The target was a type II toxin-antitoxin system MqsA family antitoxin from Pseudomonadota, possibly a single domain of it: MQRMADTLQAFMRDMDARQAAELRATRKRLGLKQAEAAAIFGGGANAFSEYERGIRQPSKSMLLLLQLLDRHPELLSEVRQSAQLGT

The starting binder was a 93-residue minibinder: MDYFEQFNEFDKEEYKELSGMSDEELKKLLKENPLLETYIFRLILGGAIKKDLEEAMKFAERFAKVAGYSEEEQKNMLEFIEKAAEEYEKANQ

Computed backbone of the complex, before any changes:
Amino acid sequence: MQRMADTLQAFMRDMDARQAAELRATRKRLGLKQAEAAAIFGGGANAFSEYERGIRQPSKSMLLLLQLLDRHPELLSEVRQSAQLGT
Amino acid sequence: MDYFEQFNEFDKEEYKELSGMSDEELKKLLKENPLLETYIFRLILGGAIKKDLEEAMKFAERFAKVAGYSEEEQKNMLEFIEKAAEEYEKANQ
């Protein structure tokens, strides 16, 4: 049991690292610093640091929005303006 | 125990939707949404733990194939899912 639990942890850490790396790559393709991404997408000032370290998992809605913007980067300016107005 | 708490809010409707996709639809979804790969894997794992291990293993095989996992990566994924479901049963049922 303990050996199987250790194997489970190792596999999930690899999967979480892949997620964190892909998230970091997506943010960079959008041209956003971590603080800018947090201001636009929410989750608190440290959210993207935590996501990109694999400490915290993004919400489904955040992942979908990021993927939409990755496919349609021209929409980022409208999302940024809306996030600014909502503050 | 903390590891398995993430599955307490397993979304059965979303699992049915994704598992019901054709291989072509799933492949397109993953190509357009690389960030969803780990999210979908966690959903498959939730299905194995909370619904039906054999069904989830078949879905995992489809997922690994369309996502382009090597045969070794696919074997590791399926082993992980099976062992996680066994460990959950011992810990909670």

The site ran along the target's helical residues L8, F11, M12, M15, D16 and Q19 and continued onto K60, L63 and Q67. The binder faced it mainly with helix 4, flanked by helix 6. Structures and binding changes alike came from a computational model, and none was measured. Each design was compared with its parent, the best design up to that point.

The substitutions Y3F, E9D and E14D together enhanced predicted affinity, and this design became the parent. In binder helix 1, Y3 had touched only target M12, whereas F3 also reached L8 and Q9. D14 preserved the salt bridge to target K60, and position 9 made no steady contact in either form. Removing the hydroxyl plausibly suited a greasy patch, although the three changes were not separated.

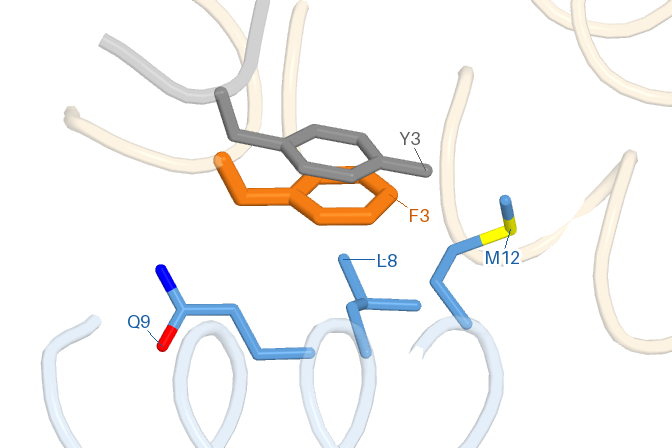
Y3F beside target L8, Q9 and M12, with the old side chain gray, the new one orange and target residues blue. Throughout, dashed lines are the polar contacts of just the one model drawn; a bond that most other predictions lack is treated as absent in the text.

With R42I and E87D, the binder was predicted to hold the target less firmly, so the parent stayed. R42, in helix 4, had lain against target M12 and Q57 while forming a salt bridge with D16. Isoleucine kept only M12 and had no charge to offer the aspartate. In helix 6, the shorter D87 left target M4 and merely grazed L8.

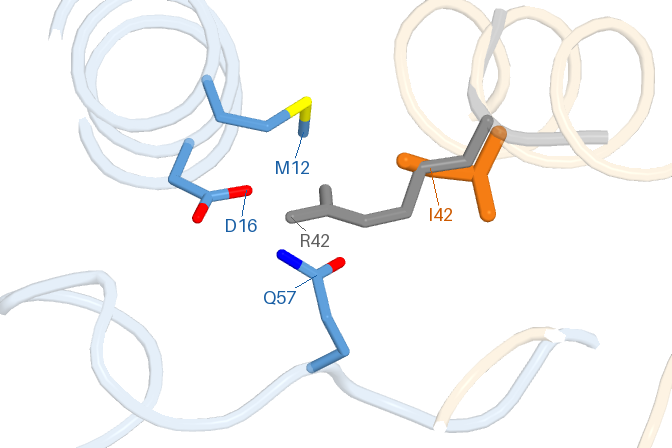
R42I with target M12, D16 and Q57.

According to the prediction, the F3H, R42K and L45F variant bound far worse than the parent. H3 traded target L8, Q9 and M12 for A5. K42 retained the D16 salt bridge but lost Q57, while F45 gained packing against L8 and M12. Keeping the charge and adding bulk did not rescue this combination, perhaps because the polar histidine had abandoned the hydrophobic patch.

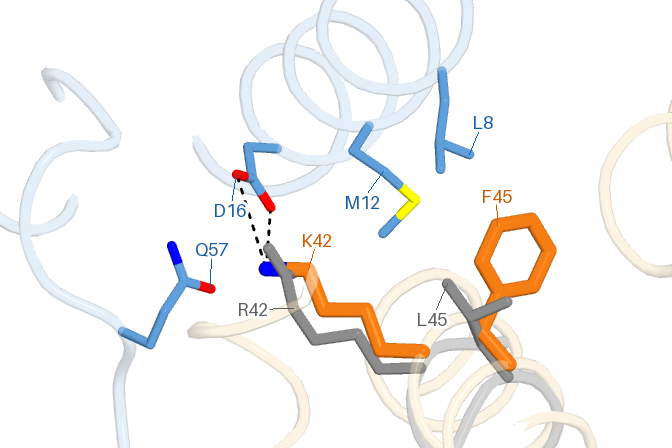
R42K and L45F with target L8, M12, D16 and Q57.

The pair I49L and F80S seemed to help binding in the model and was carried forward. Position 49 had no steady target contact before or after. In helix 6, F80 had covered target L8, F11 and M12, and serine kept only L8. However, binder F41 now reached L8, E37 reached M15, and L35 packed against Q19. Removing the ring may have let helix 4 settle closer, though I49L could have contributed.

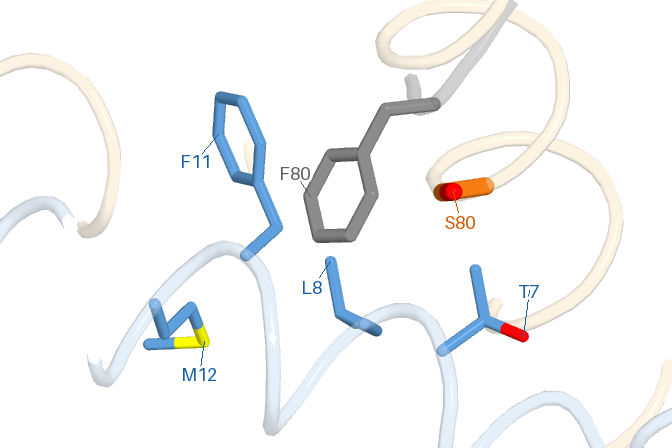
F80S with target T7, L8, F11 and M12.

Given L36H, R42N and L45W, predicted binding dropped steeply, and the design was set aside. The model could not place this variant reliably, so its contacts could not be read. In the parent, L36 had touched target L63, R42 had paired with D16, and L45 had rested on L8 and M12. A more polar side chain, a lost charge and a bulky ring were all possible causes.

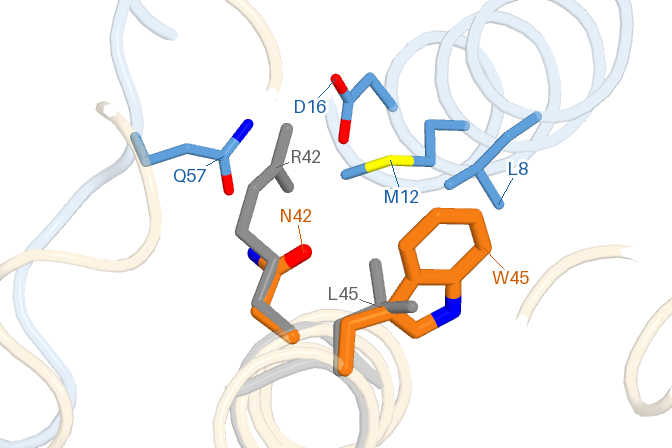
L45W and R42N laid onto the parent's pose, with target L8, M12, D16 and Q57.

The L35F substitution greatly reduced predicted affinity. Near the start of helix 4, L35 had nestled among target Q19, E22, L23, L63 and Q67, with backbone hydrogen bonds to both glutamines. Phenylalanine reached T26 but lost those bonds and the Q19 packing. As this was the only substitution, I inferred that the ring was too large to let the backbone sit against its polar partners.

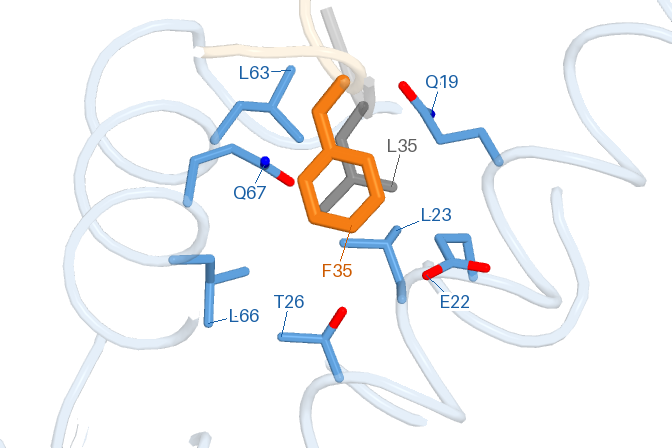
L35F among target Q19, E22, L23, T26, L63 and Q67.

With N33Q and F41L, the modelled binder held the target much less firmly. In the loop before helix 4, Q33 kept the asparagine's hydrogen bond to target Q67. F41 had spanned target L8, F11, M12 and M15, whereas leucine reached only M15. The loss of a broad aromatic face over this hydrophobic cluster looked the likelier cause, although it was not tested alone.

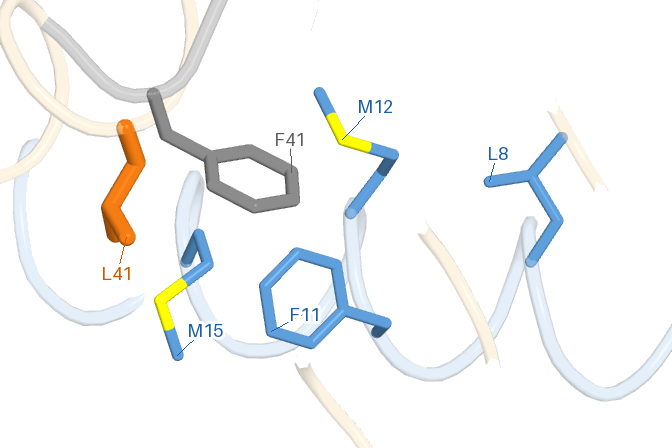
F41L with target L8, F11, M12 and M15.

According to the prediction, the Y39M variant bound far worse than the parent. Both side chains packed against target K60 from helix 4. Nearby, binder N33 switched its hydrogen bond from Q67 to R71, and L35 lost its packing on Q19. The rigid ring may have steadied this end of the interface, but the contacts did not fully explain so large a loss.

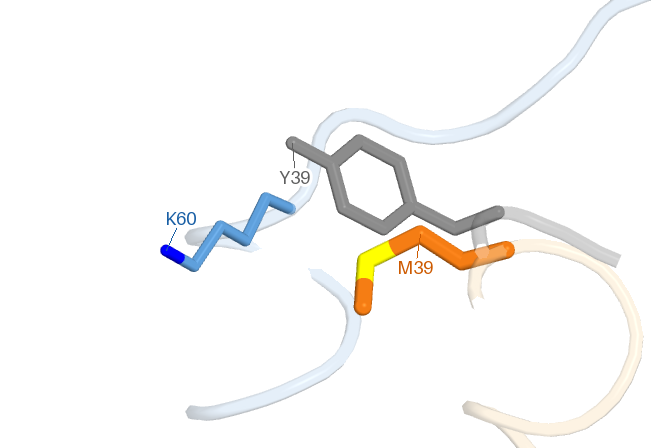
Y39M beside target K60.

The combination of F3V, R42H and E87Y seemed to hurt modelled binding badly. The small V3 only brushed target M12, giving up L8 and Q9. H42 hydrogen-bonded to D16 but lost the salt bridge and the packing on M12 and Q57. Y87 found no steady partner where glutamate had touched M4. Each position had surrendered something, so no single change could be blamed.

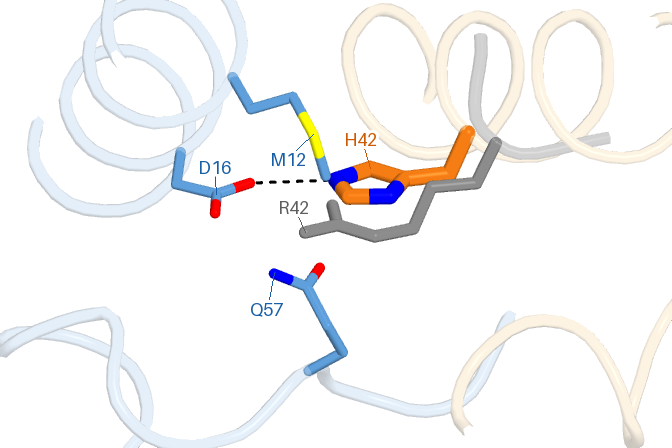
R42H with target M12, D16 and Q57.

Given L45V, Y69W and E82R, predicted binding rose, and this design became the parent. The binder's loop residue Y69 had touched target F11, and the larger tryptophan extended to M15. V45 kept L8 but released M12, which binder F7 now contacted, while position 82 remained without a steady partner. R42 also gained a hydrogen bond to target Q57. Wider coverage of the hydrophobic cluster was a reasonable explanation, though the credit belonged to the set.

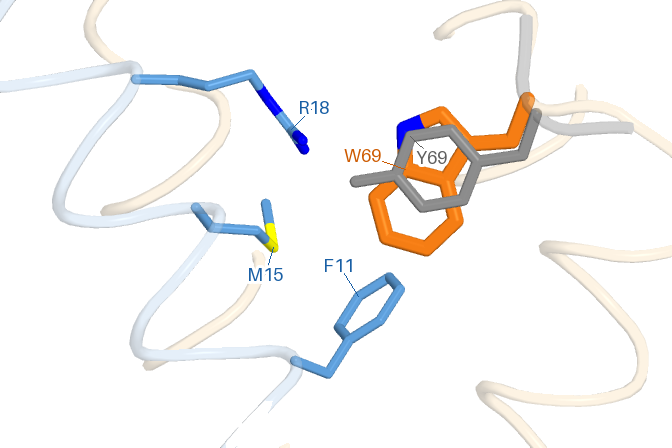
Y69W with target F11, M15 and R18.

The F7W substitution was essentially neutral for predicted affinity and was not kept. F7, in helix 1, had packed against target M12, whereas tryptophan made no steady contact. This contact therefore appeared dispensable, perhaps because binder F3, F41 and R42 already surrounded the methionine.

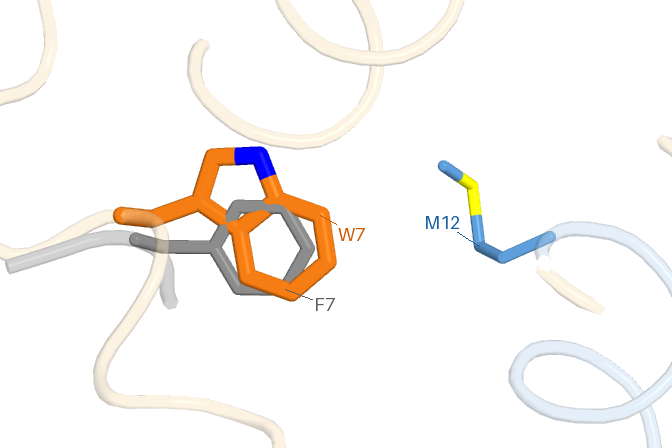
F7W near target M12.

With F7L, L35P and E87P, the binder was predicted to hold the target less firmly. L7 still touched target M12. P35 kept a backbone hydrogen bond to Q19 but lost the one to Q67, along with packing on Q19, E22 and L23. P87 lost glutamate's hydrogen bond to the backbone of target A5. Proline probably filled the leucine's pocket poorly, and it may also have strained helix 6.

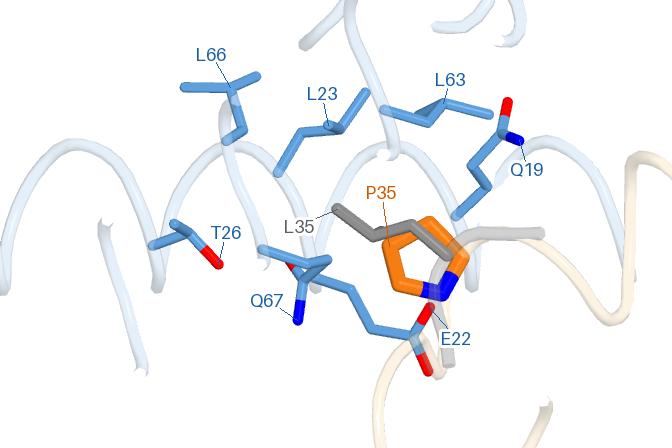
L35P among target Q19, E22, L23, L63 and Q67.

According to the prediction, the F3H and T38M variant bound worse than the parent. H3 again left the target's L8 and M12 patch for A5. In helix 4, T38 had hydrogen-bonded to the backbone of target M15 while touching D16 and Q19. Methionine added M12 but lost D16 and, having no hydroxyl, the hydrogen bond. Either substitution could have accounted for the decline.

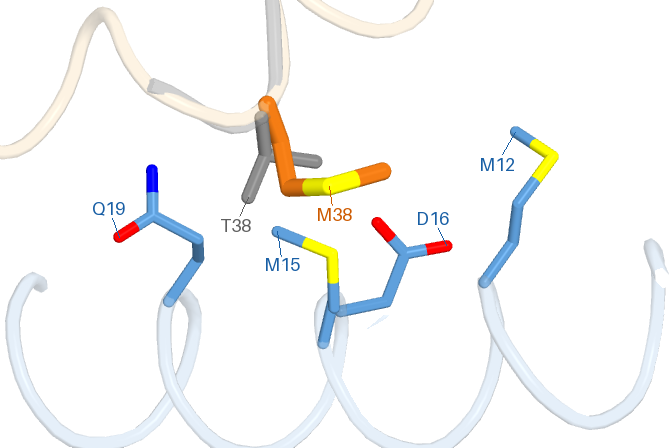
T38M with target M12, M15, D16 and Q19.

The set Q6H, R42W and A84P seemed to hurt binding in the model. Binder position 6 lost only a marginal contact with target M12. W42 packed on M12 and hydrogen-bonded to D16, but gave up the salt bridge and Q57. P84 touched target M4 and A5 as well as L8. That extra contact may have been outweighed by the missing charge or by a proline within helix 6.

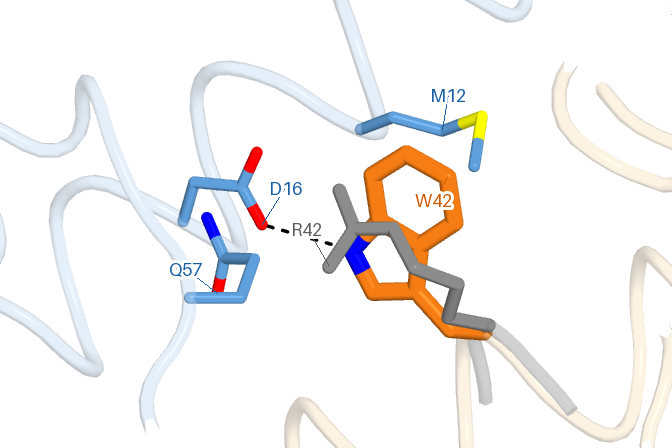
R42W with target M12, D16 and Q57.

Given S80Q, predicted binding rose, and the substitution was carried forward. Serine had touched target T7 and L8. Glutamine kept both, added D6 and hydrogen-bonded to the backbone of A5. Binder N76 and K83 also formed backbone hydrogen bonds, to target A5 and D6 respectively, while E87 lost its bond to A5. A longer polar side chain apparently suited the exposed backbone of the target's N-terminal loop, which the original phenylalanine could not have hydrogen-bonded.

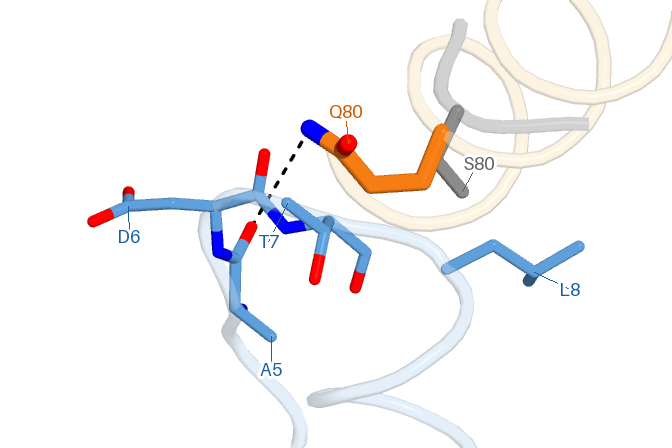
S80Q with target A5, D6, T7 and L8.

The substitutions F3Y and T38K greatly reduced predicted affinity. Y3 kept only target Q9, losing L8 and M12. K38 lost the hydrogen bond to the M15 backbone and engaged D16 and Q57, while binder R42 lost both of those partners. The lysine thus seemed to displace the arginine instead of adding to it, although the restored hydroxyl at position 3 may have shared the cost.

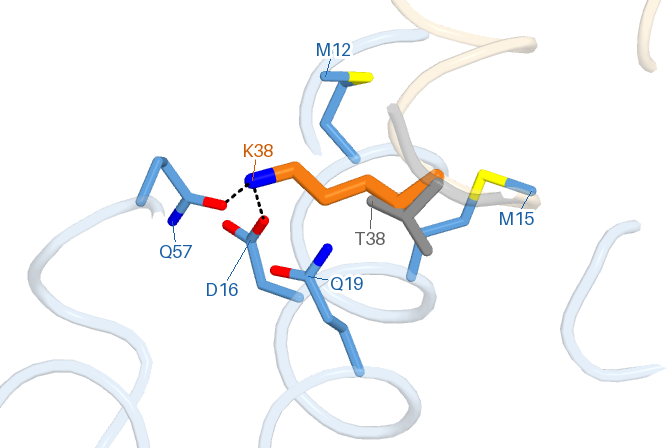
T38K with target M12, M15, D16, Q19 and Q57.

With E37W, the modelled binder held the target less firmly. E37, in helix 4, had formed a salt bridge with target R3, which tryptophan exchanged for packing on M15. Hydrogen bonds from binder N33, T38 and R42 also disappeared. More hydrophobic contact apparently could not compensate for the lost charge pair and the disturbed polar contacts around it.

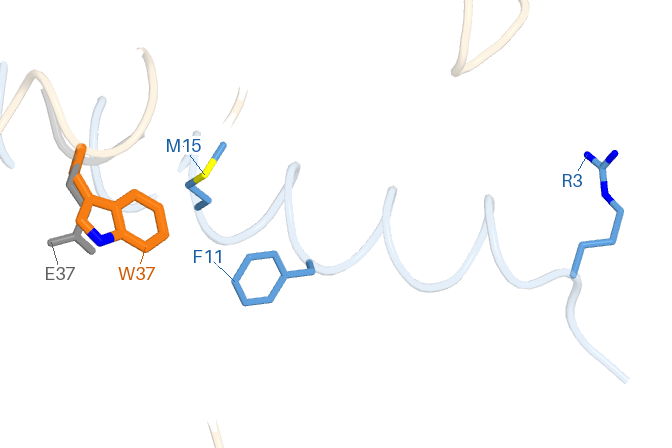
E37W with target R3, F11 and M15.

The best design overall was the S80Q variant, which had a confidently modelled interface and was predicted to bind far better than the start. It carried Y3F, E9D, E14D, L45V, I49L, Y69W, F80Q and E82R.

Its sequence was: MDFFEQFNDFDKEDYKELSGMSDEELKKLLKENPLLETYIFRLIVGGALKKDLEEAMKFAERFAKVAGWSEEEQKNMLEQIRKAAEEYEKANQ

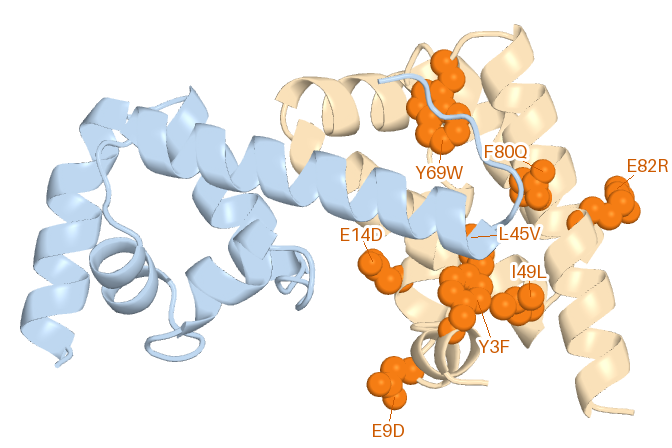
The final complex, with the target pale blue, the binder pale orange and side chains that differ from the start as orange spheres.

For this target, the predictions favored covering the hydrophobic L8, F11, M12 and M15 cluster with binder F3, F41 and W69, alongside a modest V45. They favored leucine at 35, with its backbone free to meet target Q19 and Q67, and tyrosine at 39 against K60. Around this core they favored well-placed polar groups: T38 for the target's M15 backbone, R42 for D16 and Q57, E37 for R3, an acid at 14 for K60, and Q80 for the N-terminal backbone. The evidence was cleanest at binder positions 35, 37, 39 and 80, which were changed alone, while every replacement of R42 fared worse but always in company. The predictions argued against a ring at 35, methionine at 39 and tryptophan at 37, and more tentatively against polar or small residues at 3, bulky rings at 45, a competing positive charge at 38 and prolines in the interface helices.